Student: The target is a bacterial adenine phosphoribosyltransferase: MNLKDYIREVPDYPKKDVSFKDITPLISNINAFKFCLDRMSYLINSIEKKVEYFASIDARGFIFGSALSDRLNIPNILIRKKGKLPPPVLSQNYNLEYGTSEIQVSKLTIPKEKNILIIDDLIASGGSAEASSILMESAGNNVLGICVGIKLSYLNPEKVFKKEIYSVCNY

The starting design is a 67-residue minibinder: MIDYSKMSDEEFLKAAKENFDDIAEALKNGEAVFTPEQAEKILNGLAEAAIDGDDDAFDYLVDYYYR

Structure prediction before any mutation:
């Protein structure tokens, strides 16, 4: 099975020079989705340190993190964009070329002194992954890296995110 | 109405990093004055966020270009 057959590439959408990677065909085909989760599970099980928690990035990371949480019996933490969680929250900003973004986690659910693996559908520039890693570590945890379905290697996420990147598909 | 077009490039970059949500909202709603270059910079910042998975930034761009 070639998972790229289930990822629709939409050029210049929604803005010129953006190549949108639409995961809708992947999610809507049960065999493709299960195959992607099998590959991610294989990568996660290969990690030398025990993964004790997943931290899933808003919103498409929730799809993969929740499915993997159930498969692997690993609890899942939601990392959300500013304003989408009720207080109390921990927050982390990250810079854009022109602007900023902010992500948050619930103080009530975040653990301490745990090995955490970040989960998302995709890693692009690495900004959200780095902010998520800083957020988890600020609460006293050890971030092992990120596991994604899709890595946009042409955006060089390793420039920003220095921990391990486990990916199923590379562009 | 705030007139960002009178700012230097350095002043505008600082304002964009400090007040991004308010500036992006003002751009969408026509509630401030921008140069075309300033507007493009804000839209590029939203595109960067959208590529990294920010669905609100993605939706903003869809509304801006296709509404």
């Amino acid at each position: 099975m070639n998972l790229k057959d289930y990822i629709r590439e939409v050029p210049d959408y929604p803005k010129k020079d953006v190549s949108f990677k639409d995961i809708t065909p992947l999610i809507s085909n049960i065999n493709a989705f299960k195959f992607c989760l099998d590959r991610m599970s294989y990568l996660i099980n290969s990690i030398e340190k025990k993964v004790e928690y997943f931290a899933s990035i808003d919103a498409r990371g929730f799809i993969f993190g929740s499915a993997l949480s159930d498969r692997l019996n690993i609890p899942n933490i939601l990392i959300r964009k500013k304003g989408k969680l009720p207080p109390p929250v921990l927050s982390q900003n990250y810079n854009l070329e022109y602007g900023t973004s902010e992500i948050q986690v619930s103080k009530l659910t975040i653990p301490k002194e745990k090995n955490i693996l970040i989960i998302d559908d995709l890693i692009a520039s690495g900004g959200s992954a780095e902010a998520s890693s800083i957020l988890m570590e600020s609460a006293g945890n050890n971030v092992l890296g990120i596991c994604v379905g899709i890595k946009l290697s042409y955006l060089n996420p390793e420039k920003v995110f220095k921990k391990e990147i486990y990916s199923v598909c590379n562009y | 109405m705030i007139d960002y077009s009178k700012m230097s490039d350095e002043e505008f970059l600082k304002a964009a990093k400090e007040n991004f949500d308010d500036i992006a909202e003002a751009l969408k709603n026509g509630e401030a004055v921008f140069t075309p270059e300033q507007a493009e910079k804000i839209l590029n910042g939203l595109a960067e966020a959208a590529i990294d998975g920010d669905d609100d930034a993605f939706d903003y761009l869809v509304d801006y270009y296709y509404r």

Where do they meet?

Tutor: The binder's first two helices face the target's L96 to G99 stretch. The end of helix 2 meets the target's S125 to S128, the following turn faces its R60, K81 and K84, and helix 3 lies along its Y13 to K15. All structures and binding effects here are model predictions, not experimental findings. Each trial edits the best binder so far, the template, and is compared with it.

Student: Does D56F improve, impair or maintain binding?

Tutor: It likely impairs it. D56, in helix 3, forms salt bridges with the target's K81 and K84. Phenylalanine only grazes K81, and a neutral ring probably cannot replace that charge pairing.

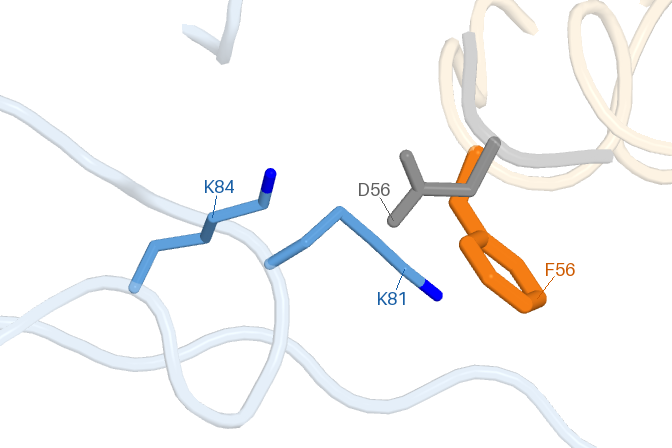
D56F beside target K81 and K84, with the old side chain gray, the new one orange and target residues blue. The close-ups each come from a single predicted structure, whose polar contacts are dashed; the text follows the consensus of the predictions, so the two can differ.

Student: Is K41I expected to keep, gain or lose binding?

Tutor: It is likely to lose some. K41, in helix 2, rests against the target's Y98 and hydrogen-bonds to it. Isoleucine keeps only the nonpolar contact. Binder E48 gains contact with target E97, but binder K17 and A49 let go of target L96, so the cost may extend beyond the missing bond.

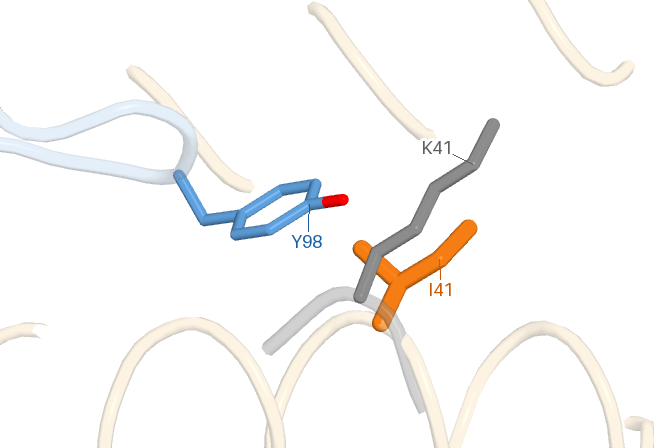
K41I beside target Y98.

Student: Is the D52T variant a weaker or stronger partner?

Tutor: Weaker, the model suggests. D52, at the end of helix 2, hydrogen-bonds with the target's S125, G127 and S128. Backbone NH groups in such a turn make a good cradle for a carboxylate. Threonine trades that network for a bond to target Y94, apparently a poor exchange.

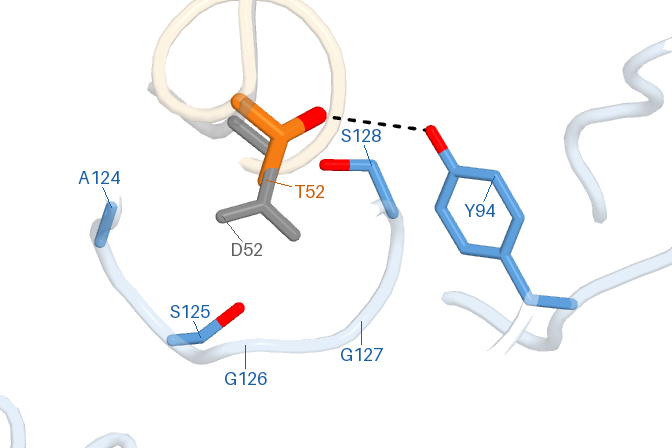
D52T with target Y94 and A124 to S128.

Student: Estimate what K17Y does to binding.

Tutor: It likely maintains it. K17, in helix 1, hydrogen-bonds to the backbone of target L96. Tyrosine does too, and also bonds to the backbone of E97 and lies against N95, Y98 and G99. The contacts don't explain why this brings no gain. The template keeps lysine.

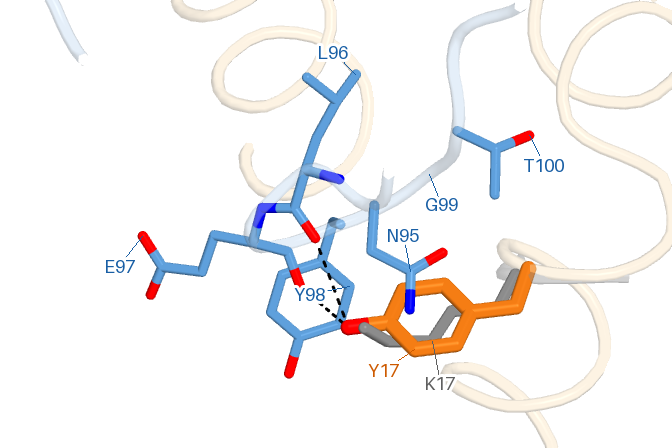
K17Y along target N95 to T100.

Student: Should D52A keep, gain or lose binding?

Tutor: It is predicted to lose a great deal. Alanine touches target Y94, and the binder's backbone at 51 and 52 bonds to target S125 and S128, but the carboxylate's bonds are gone. Binder K17 and A49 also release target L96. With the threonine result, this suggests that the aspartate itself matters.

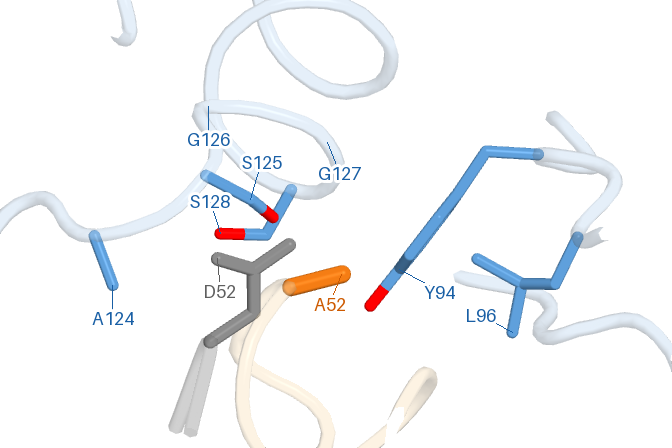
D52A with target Y94, L96 and A124 to S128.

Student: Does N44D make a weaker or stronger partner?

Tutor: Neither, by prediction. N44, in helix 2, hydrogen-bonds to the target's K15, and aspartate turns this into a salt bridge. Binder E40 already pairs with that lysine, so another charge may add little. N44 stays.

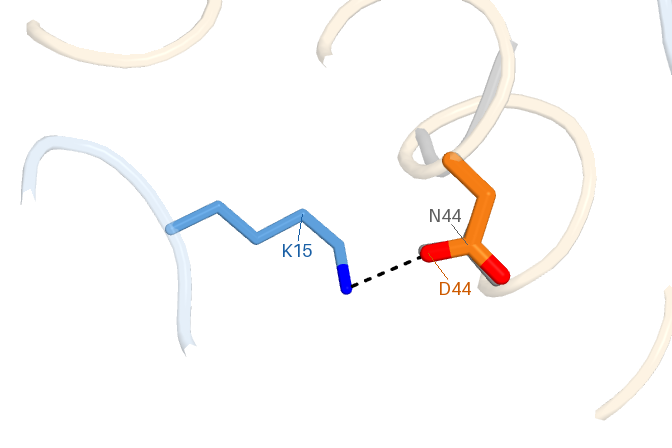
N44D beside target K15.

Student: Would Y65E improve, impair or maintain binding?

Tutor: It likely impairs it. Y65, in helix 3, lies against target K15, while glutamate only brushes P14 and K15. Lysine has a long hydrocarbon stem, and covering it with a ring seems worth more here than offering an opposite charge.

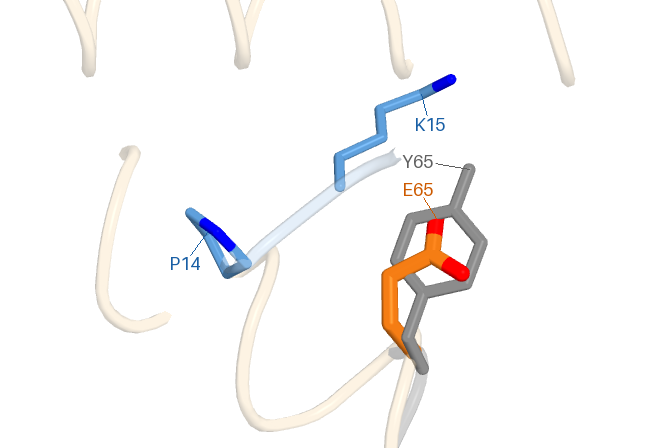
Y65E beside target P14 and K15.

Student: What is expected of D54Y?

Tutor: A large predicted loss of binding. D54, in the loop between helices 2 and 3, sits against target K81 and forms a salt bridge with it. With tyrosine, the model finds no reliable placement, so its contacts can't be described. Lost charge and added bulk are both plausible causes.

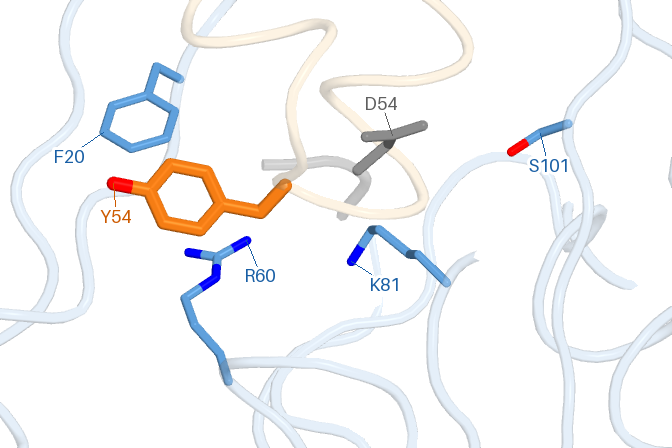
D54Y with target F20, R60, K81 and S101.

Student: Is the L13E variant weaker or stronger?

Tutor: Apparently neither, in the model. L13, in helix 1, leans on target Y98. Glutamate keeps that contact and adds a hydrogen bond through its backbone, while binder K17 loses its bond to target L96. The changes may offset each other, and leucine stays.

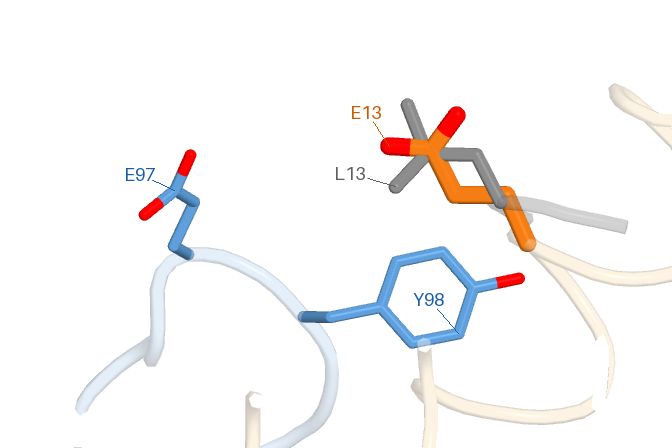
L13E beside target E97 and Y98.

Student: Estimate the effect of F20Y on the binder.

Tutor: It likely impairs binding. The binder's F20, in helix 1, covers target L96, Y98 and G99. Tyrosine keeps the last two but loses L96. Its hydroxyl probably fits poorly in this nonpolar contact and displaces the ring.

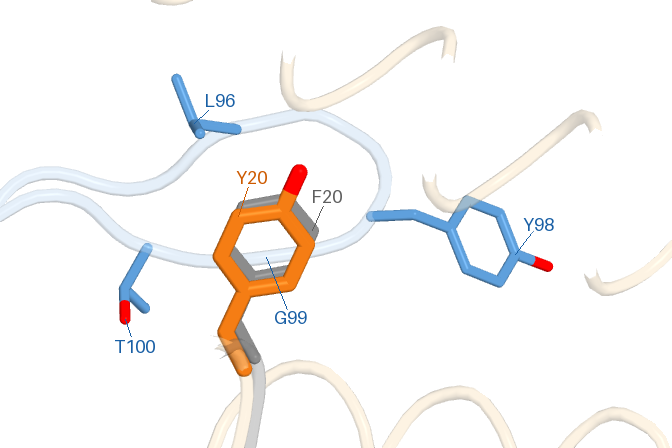
Binder F20Y with target L96 and Y98 to T100.

Student: Is I51F expected to keep, gain or lose binding?

Tutor: It is likely to lose some. I51, in helix 2, meets target V18. Phenylalanine reaches S19, L152 and L155 as well, so the contacts alone don't account for the loss. The ring may be too bulky next to binder D52.

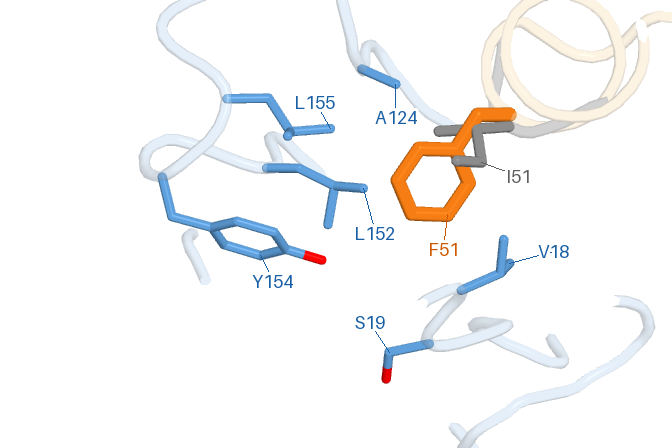
I51F with target V18, S19, L152 and L155.

Student: Does E48Q give a weaker or stronger partner?

Tutor: Neither, the prediction suggests. E48, in helix 2, rests on target L96 and hydrogen-bonds to the backbone of E97. Glutamine does both, although binder D52 loses its bond to target G127. Shape and hydrogen bonding seem to count more than charge here. E48 stays.

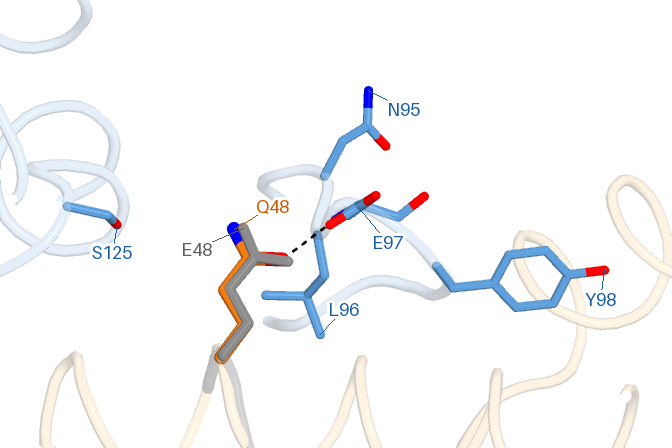
E48Q with target N95 to Y98 and S125.

Student: Does N44S improve, impair or maintain binding?

Tutor: It likely maintains it. Serine scarcely reaches target K15, giving up asparagine's hydrogen bond, and binder K41 loses its bond to target Y98. Since aspartate also makes little difference, position 44 seems tolerant. The template is unchanged.

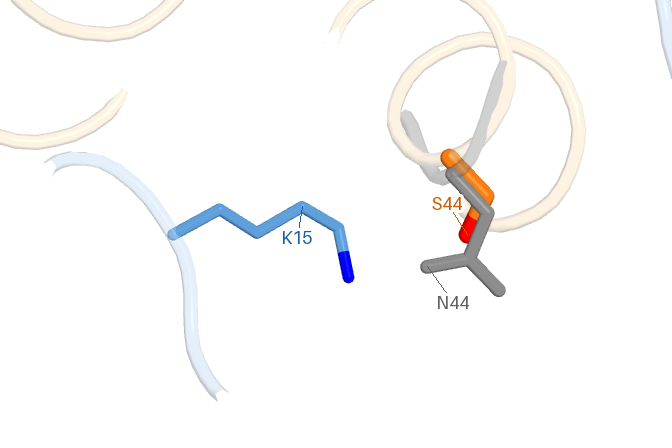
N44S beside target K15.

Student: Should G45S keep, gain or lose binding?

Tutor: It is likely to gain. G45, in helix 2, hardly meets target L96 and Y98. Serine nestles against both and hydrogen-bonds to the Y98 backbone. Binder A16 also comes against Y98, though binder K17 loses its bond to L96. A small polar side chain seems to fill a gap that glycine leaves. G45S joins the template.

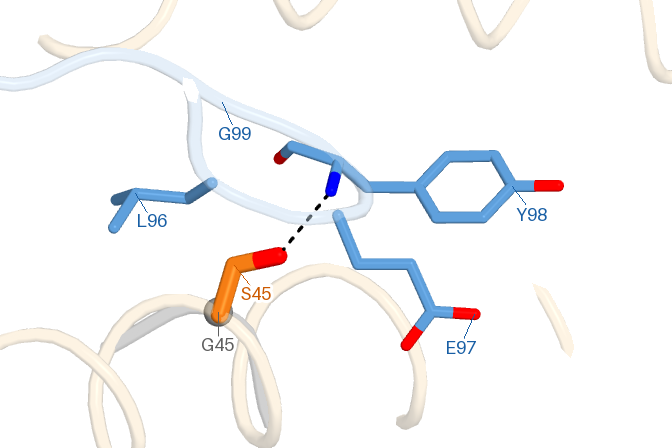
G45S with target L96 to G99.

Student: Is the A57I variant a weaker or stronger partner?

Tutor: Weaker, by prediction. A57, in helix 3, just brushes target K81, and isoleucine makes no consistent target contact. Binder D52 loses its bond to the backbone of target S128, so the bulkier side chain may disturb the binder's shape around this turn.

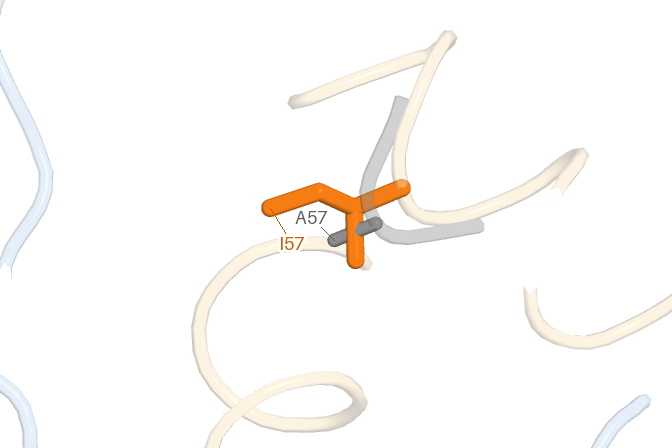
A57I, with no target residue close enough to draw.

Student: Estimate what D21E does.

Tutor: It likely maintains binding. In this comparison D21, in helix 1, only skims target K82, and glutamate does the same. The extra length finds nothing new, so D21 stays.

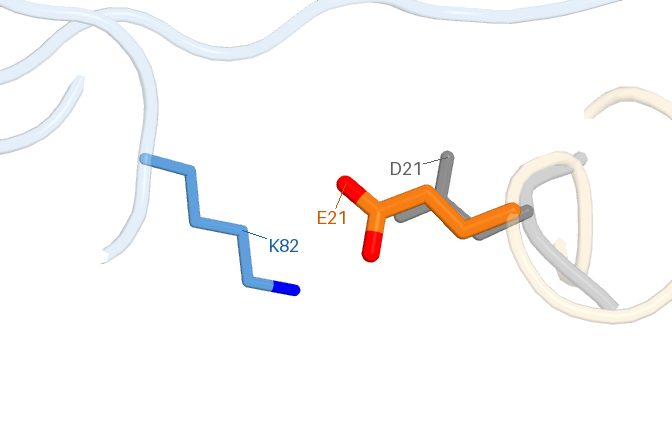
D21E beside target K82.

Student: Is L13K expected to keep, gain or lose binding?

Tutor: It is likely to gain. Lysine preserves leucine's contact with target Y98 and extends to E97. Glutamate at this position brings no gain, so a positive charge near the acidic E97 may help, although no salt bridge appears. L13K joins G45S in the template.

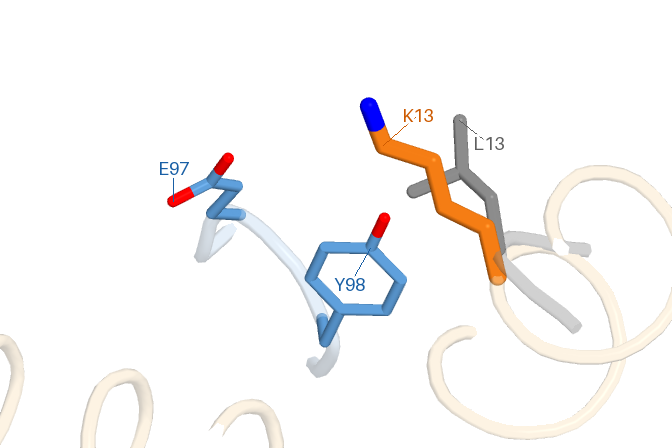
L13K beside target E97 and Y98.

Student: Does S45R make a weaker or stronger partner?

Tutor: Much weaker, the model suggests. Arginine keeps serine's contacts with target L96 and Y98 and adds a bond to the T100 backbone. However, binder D9 loses its hold on target Y98, and binder K17 its bond to T100. A side chain this large probably pushes helix 1 off the target. S45 stays.

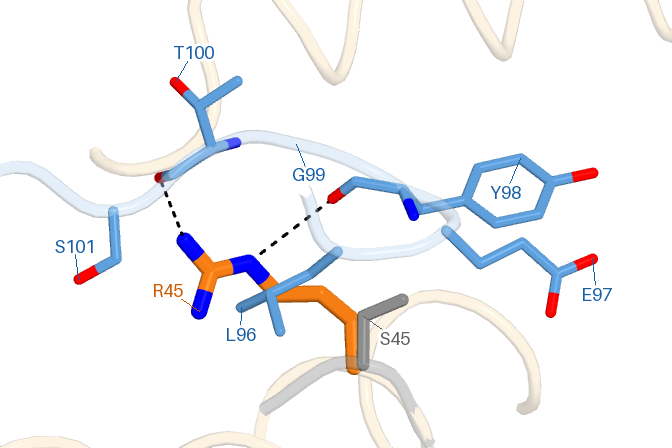
S45R along target L96 to S101.

Student: On the current template, does D21E improve, impair or maintain binding?

Tutor: It likely maintains it. Here D21 forms a salt bridge with target K82, which glutamate barely reaches. That bridge evidently contributes little, and the template keeps D21.

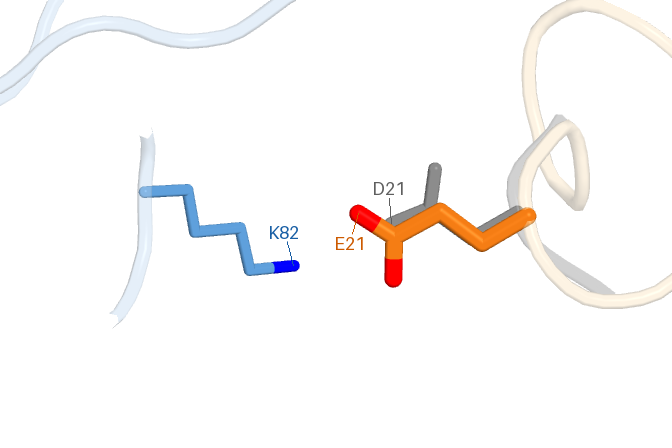
D21E on the current template, beside target K82.

Student: Which design is best overall?

Tutor: The one carrying G45S and L13K, which is predicted to bind far better than the start, with a confidently modelled interface: MIDYSKMSDEEFKKAAKENFDDIAEALKNGEAVFTPEQAEKILNSLAEAAIDGDDDAFDYLVDYYYR

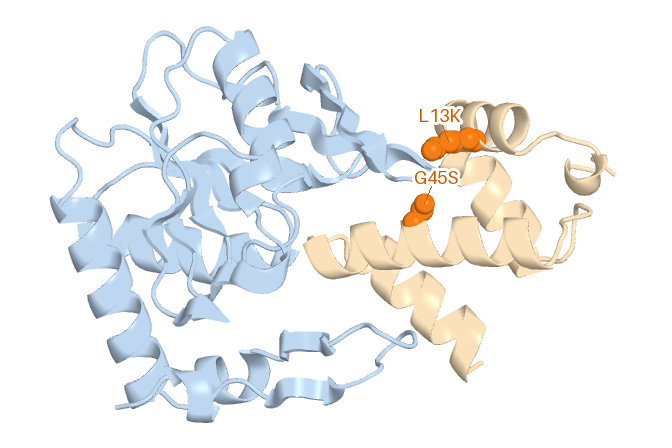
The final complex, with the target pale blue, the binder pale orange and the side chains changed by L13K and G45S as orange spheres.

Student: What does this target want from a binder?

Tutor: The predictions favor acidic side chains around the binder's second turn: D52 for the target's S125 to S128, D54 for its K81, and D56 for its K81 and K84. Around the target's L96 to G99, they favor phenylalanine at binder position 20, lysines at 13 and 41, and a small hydrogen-bonding serine at 45. Binder Y65 suits the stem of target K15, while binder positions 17, 21, 44 and 48 tolerate the substitutions tried.

They disfavor removing those aspartates, adding a hydroxyl to the binder's F20, swapping its Y65 for an acid, and putting bulk at binder positions 45, 51 or 57. Extra contacts alone are no sign of better predicted binding, especially when neighboring residues lose their hold.